# Designing a nanobody against an archaeal YhbY family RNA-binding protein

Target, a YhbY family RNA-binding protein from Archaea: MSSEFPPGLKKRANQLPPSIRVGKSGLTEKAINEIKARLEKKELIKVKFLNTAINGNKKELFKELAERTDSVLVLTVGFTASLYKKKSAK

Starting nanobody (both chains numbered sequentially): QVQLQESGGGLVQAGGSLRLSCAASGSISGKYITGWYRQAPGKEREFVAGIHRAGVTVYADSVKGRFTISRDNAKNTVYLQMNSLKPEDTAVYYCAVAKLLLVDGTYTPSANPDYWGQGTQVTVSS

All structures and outcomes described here were predicted by a model, and none was measured experimentally.

## The CDR loops and their target contacts

The first candidate changed the nanobody's Thr57, in CDR2, to Arg and underperformed the starting design in silico. Thr57 had formed a backbone-to-backbone hydrogen bond with the target's Glu4, whereas the mutant could not be placed reliably on the target. Arginine can make the same backbone bond, so that contact did not explain the result.

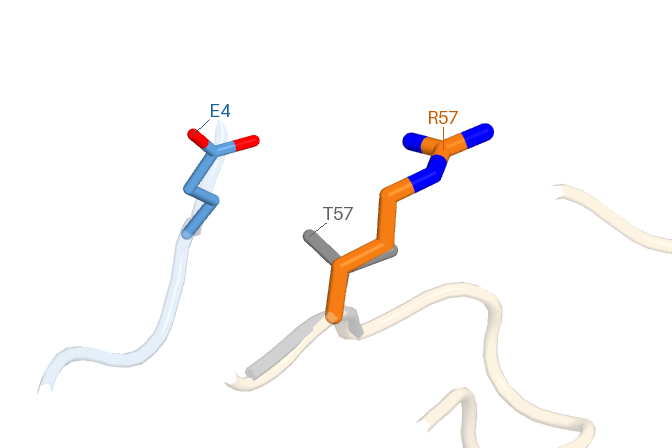
Thr57 to Arg beside target Glu4, with the old side chain in gray, the new one in orange and target residues in blue. Only one of the repeated predictions is pictured each time, with dashes for its possible hydrogen bonds; some don't hold up in repeat predictions, and the text doesn't count them.

Mutating Gly30 to Asn in CDR1 also underperformed the parent. The glycine backbone had hydrogen-bonded to Asp70 in a target loop, and the asparagine variant yielded no dependable binding mode. Glycine fits tight spaces and adopts backbone angles that other residues resist, and either property may have mattered.

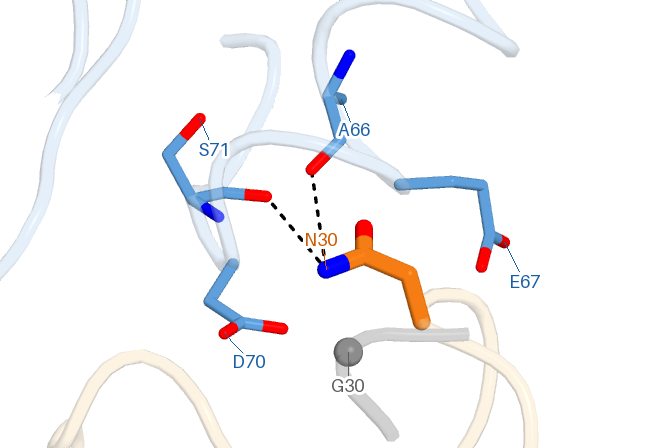
Gly30 to Asn, with target Ala66, Glu67, Asp70 and Ser71.

In CDR3, Tyr107 to Arg underperformed by a wide margin. The tyrosine had rested against the target's Phe5 and Val72 and hydrogen-bonded to the backbone of Leu73. With arginine, the predicted complex was uncertain. A flexible, charged side chain was probably a poor substitute for an aromatic ring on this nonpolar patch.

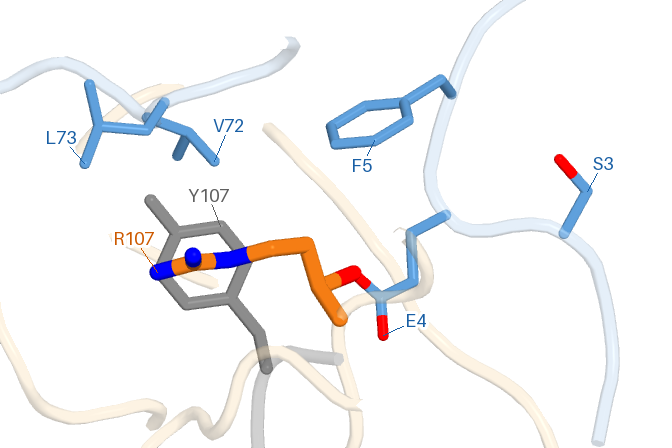
Tyr107 to Arg, with target Ser3, Glu4, Phe5, Val72 and Leu73.

The next candidate, His52 to Trp in CDR2, greatly underperformed as well. Histidine had lain against the target's Val72, but the model found no convincing arrangement for the mutant. Although tryptophan generally suits a hydrophobic neighbor, its double ring may have been too large for the space.

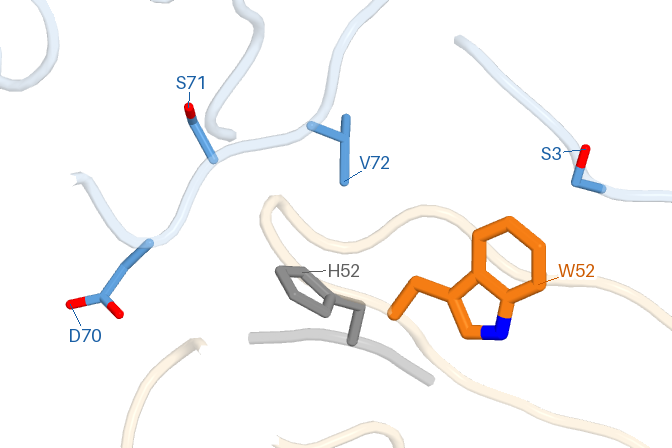
His52 to Trp, overlaid on the parent's pose, with target Ser3, Asp70, Ser71 and Val72.

Val58 to Gln, farther along CDR2, underperformed the parent. Valine had contacted Met1 and Ser3 at the target's N terminus, and the glutamine variant had no well-defined position on the target. A polar amide is costly to remove from water, which may have made it a poor partner for Met1.

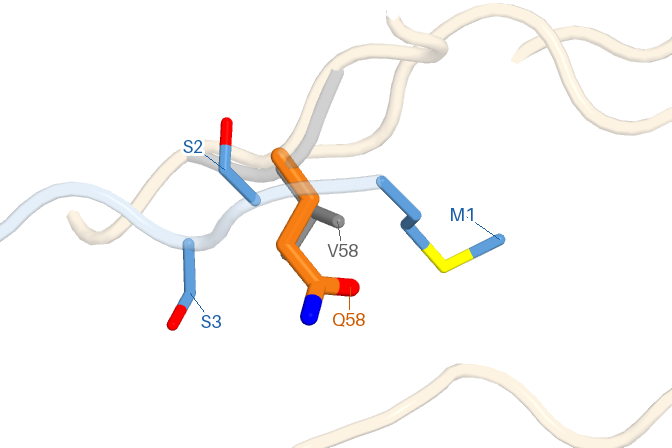
Val58 to Gln, overlaid on the parent's pose, with target Met1, Ser2 and Ser3.

With Gly30 changed to Lys, the nanobody underperformed severely. A positive charge might seem suited to the target's nearby Glu67 and Asp70, yet the parent's backbone bond to Asp70 gave way to a complex too uncertain to interpret. As with asparagine, adding a side chain here appeared to be the difficulty.

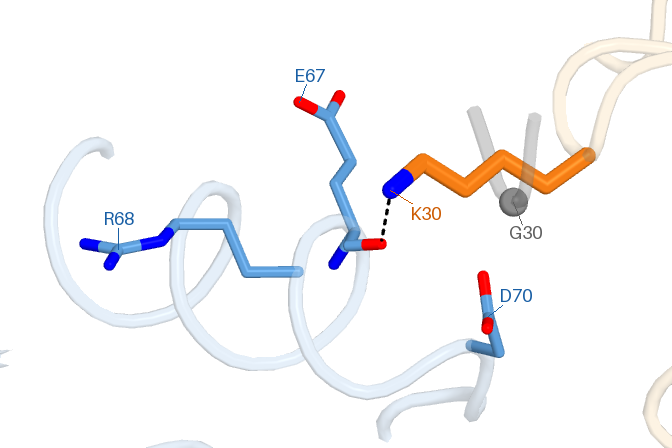
Gly30 to Lys, with target Glu67, Arg68 and Asp70.

Tyr107 to His underperformed too, though less heavily than arginine had. No trustworthy pose emerged. Histidine is aromatic but smaller and more polar than tyrosine, so it may have been unable to cover the target's Phe5 and Val72 while also reaching the Leu73 backbone. The starting design remained the parent.

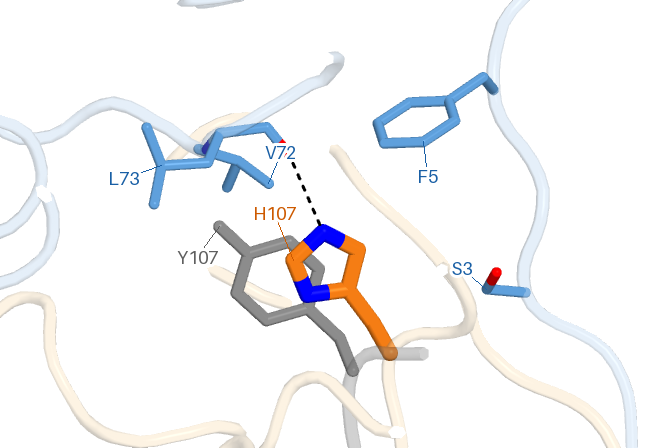
Tyr107 to His, with target Ser3, Phe5, Val72 and Leu73.

Replacing Val56 with Met in CDR2 produced a candidate that far outperformed the parent in silico. Valine had touched the target's Phe5, Val72 and Tyr84. Methionine kept Phe5 and Val72 but exchanged Tyr84 for Ser3, while the nanobody's Tyr107 lost its contact with Phe5. The longer, unbranched side chain probably molded itself better to the nonpolar surface between the target's N-terminal segment and its Val72 strand. This candidate became the parent.

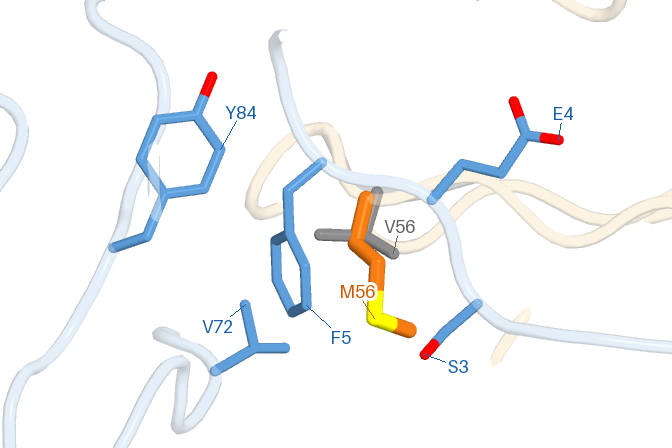
Val56 to Met, with target Ser3, Glu4, Phe5, Val72 and Tyr84.

## Around the target's Asp70 and Glu4

Ser29 to Arg, in CDR1, outperformed the new parent. Serine had made no consistent contact with the target, whereas arginine formed a salt bridge with Asp70. The nanobody's His52 also gained a contact with the target's Ser71. Arg29 lay near another positive charge, Lys36 on a target helix, but the benefits apparently outweighed any repulsion. The mutation was carried forward with Met56.

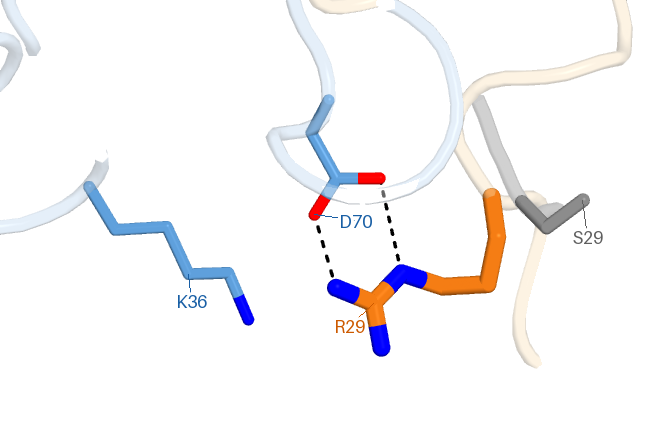
Ser29 to Arg, with target Lys36 and Asp70.

On this background, Thr57 to Arg roughly matched the parent in silico. Arginine preserved the backbone hydrogen bond with the target's Glu4 and formed no salt bridge to it. The position seemed to contribute through its main chain, although the contacts did not reveal why the same mutation had cost the starting design. Threonine was retained.

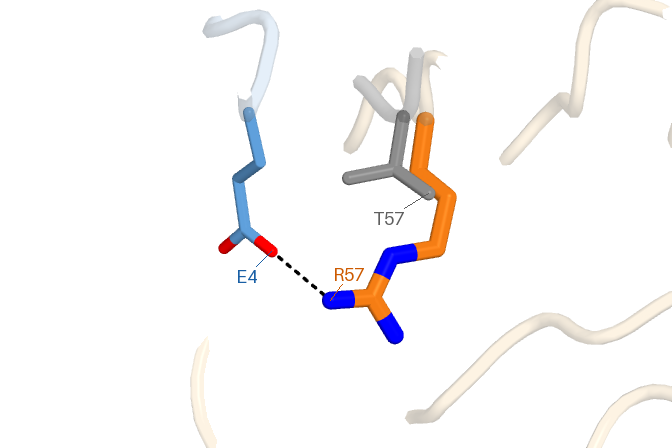
Thr57 to Arg, with target Glu4.

## The Phe5 and Val72 patch

The candidate carrying Met56 to Phe underperformed. Phenylalanine kept methionine's contacts with the target's Ser3, Phe5 and Val72 and added Glu4. Elsewhere on the nanobody, Tyr59 stopped packing against Glu4, and Asp61 began packing against Met1. Touching more of the target was evidently not enough, and the rigid ring may have fitted less comfortably than the flexible methionine.

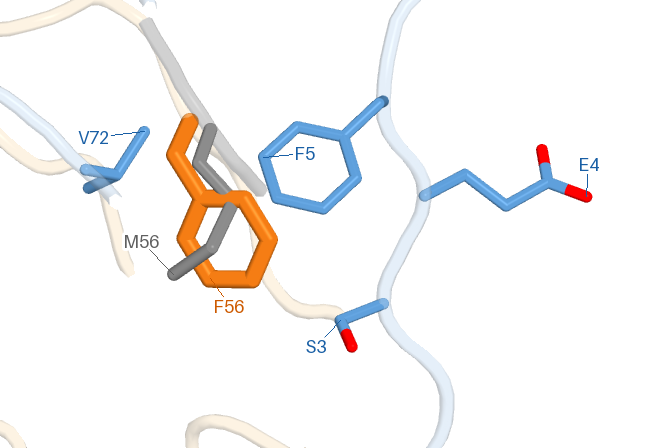
Met56 to Phe, with target Ser3, Glu4, Phe5 and Val72.

Changing Tyr107 to Asn led the design to underperform sharply. Asparagine still hydrogen-bonded to the target's Leu73 backbone, and its own backbone bonded to Ser3, but tyrosine's packing against Val72 and Leu73 disappeared. In CDR2, His52 lost the target's Ser71 and Ala54 lost Val72, although Arg53 gained a salt bridge with Asp70. Together with the arginine and histidine results, this suggested that polar contacts could not replace the tyrosine ring.

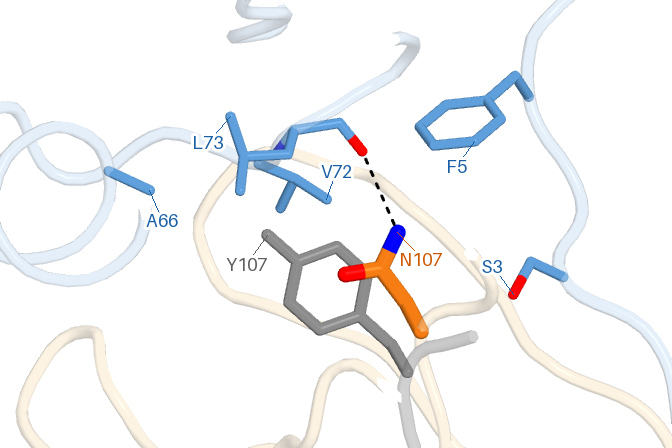
Tyr107 to Asn, with target Ser3, Phe5, Ala66, Val72 and Leu73.

## The Asp70 loop and the Lys86 region

Arg53 to Ile, in CDR2, outperformed the parent. Both side chains packed against the target's Asp70, and the arginine had formed no salt bridge there in the parent, so none was sacrificed. Arg29 now packed against Asp70 in addition to pairing with its charge. A compact, neutral neighbor may have let Arg29 settle closer. Ile53 joined Arg29 and Met56 in the parent.

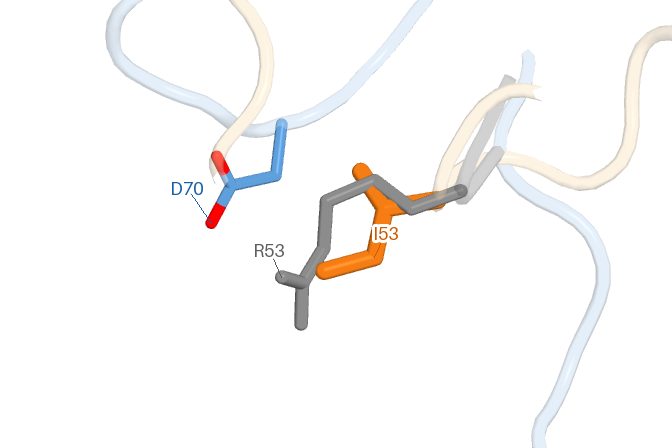
Arg53 to Ile, with target Asp70.

Introduced into this parent, Thr57 to Arg again made no clear difference in silico. The backbone bond to the target's Glu4 persisted, but arginine came close to the like-charged Lys86 of the target, and the nanobody's Lys64 lost its salt bridge with Glu4. These changes carried no evident net cost, and the mutation was not kept.

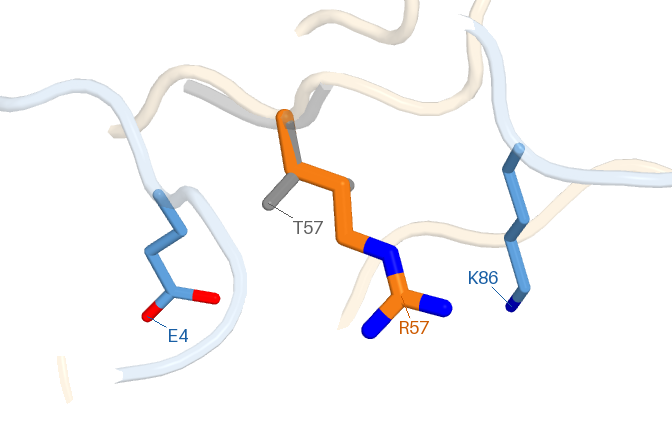
Thr57 to Arg, with target Glu4 and Lys86.

Gly30 to Gln underperformed by a large margin. In place of glycine's backbone bond to Asp70, glutamine packed against the target's Asp70 and Lys85 and hydrogen-bonded to the backbones of Tyr84 and Lys86. The nanobody shifted, bringing Ile53 against Lys86, Ala54 against Tyr84 and Met56 against Glu4. Meanwhile, Arg29 moved away from Lys36 and stopped packing on Asp70, and Lys31 lost the target's Glu67. The original arrangement apparently could not accommodate the side chain, and the new contacts did not compensate.

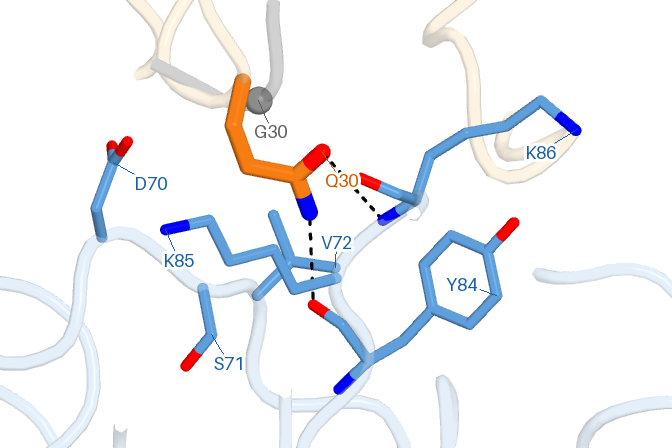
Gly30 to Gln, with the parent overlaid on the new pose and target Asp70, Ser71, Val72, Tyr84, Lys85 and Lys86 shown.

## Along the target's N-terminal segment

A Met56 to Lys candidate drastically underperformed the parent. Methionine had nestled against the target's Ser3, Phe5 and Val72, while the lysine variant could not be positioned with any certainty. Both side chains are long and flexible, so the likely problem was placing a charge on a largely nonpolar surface.

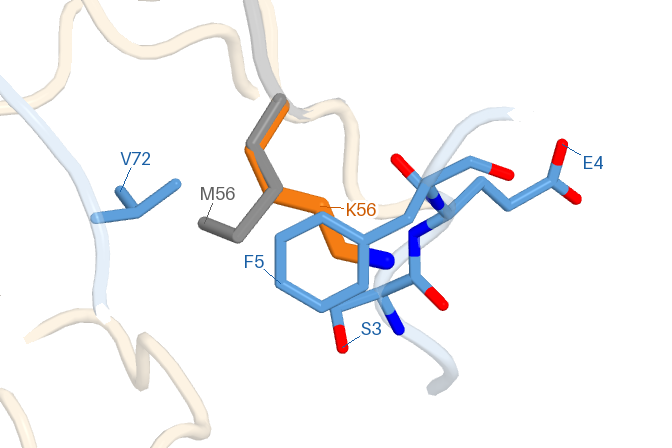
Met56 to Lys, overlaid on the parent's pose, with target Ser3, Glu4, Phe5 and Val72.

Thr106 to Gly, in CDR3, performed about as well as the parent. Either residue only grazed the target's Ser3, suggesting that the threonine side chain contributed little. The backbone hydrogen bond between the nanobody's Tyr59 and the target's Ser2 was lost without a clear penalty. The parent stayed unchanged.

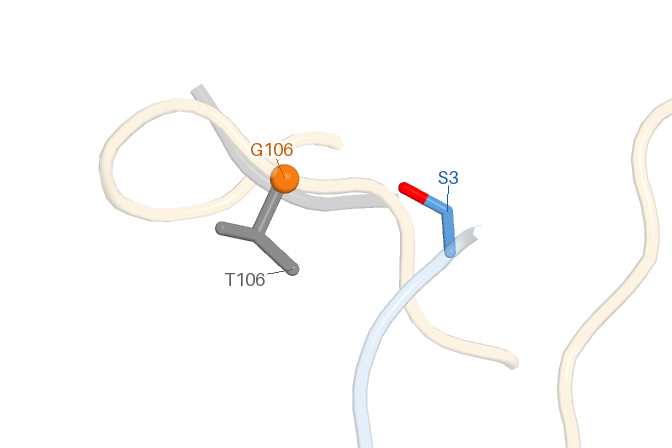
Thr106 to Gly, with target Ser3.

Val58 to Met likewise came out level with the parent in silico and was not adopted. Methionine reproduced valine's contacts with the target's Met1 and Ser3, though the backbone bond from Tyr59 to Ser2 again disappeared. Given the earlier glutamine result, albeit in a different parent, nonpolar character seemed to matter more here than size.

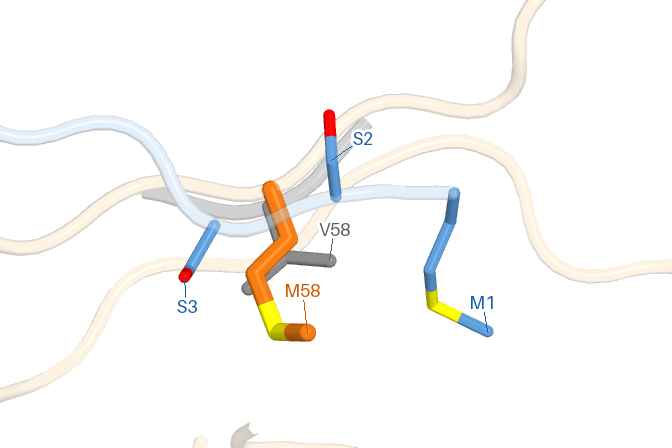
Val58 to Met, with target Met1, Ser2 and Ser3.

## What the target asks of a binder

The best design combined Ser29 to Arg, Arg53 to Ile and Val56 to Met. It far outperformed the starting nanobody in silico, and its interface was predicted with confidence.

Final nanobody: QVQLQESGGGLVQAGGSLRLSCAASGSIRGKYITGWYRQAPGKEREFVAGIHIAGMTVYADSVKGRFTISRDNAKNTVYLQMNSLKPEDTAVYYCAVAKLLLVDGTYTPSANPDYWGQGTQVTVSS

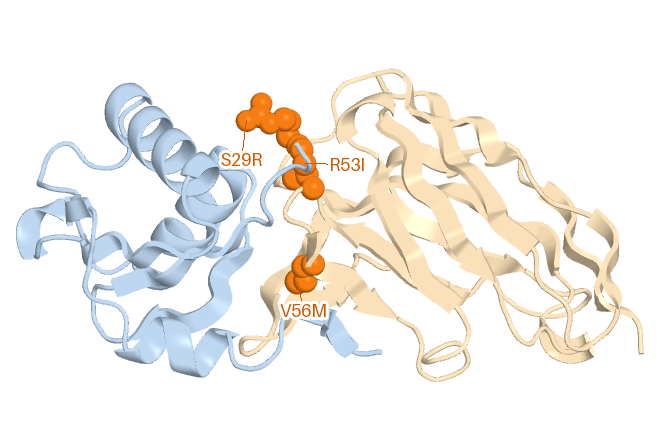
The final complex, with the target in pale blue, the nanobody in pale orange and the mutated side chains as orange spheres.

On the target's nonpolar patch of Phe5, Val72 and Leu73, the predictions favored a flexible, hydrophobic methionine at nanobody position 56 and a tyrosine at 107, which combined ring packing with a hydrogen bond. Beside Val72, histidine was preferred to tryptophan at 52. Around the target's Asp70, they favored arginine at 29 for a salt bridge, glycine at 30 for a close backbone approach, and a neutral isoleucine at 53.

Along the target's N terminus, the modelled interface relied on backbone pairing through nanobody residues 57 and 59, with valine or methionine at 58. The framework residues Phe47, Asp61 and Lys64 also made contact there, as did Pro109 of CDR3, while Ala54 paired with the target's Lys86 backbone and Lys31 touched its Glu67. The contacts of Tyr59 and these other residues were not tested by direct mutation.

The predictions argued against adding a side chain at 30, extra bulk at 52, a charge or rigid ring in place of Met56, a polar amide at 58, and charged or smaller polar replacements for Tyr107. Overall, they favored side chains that fitted the existing pose over those that merely touched more of the target.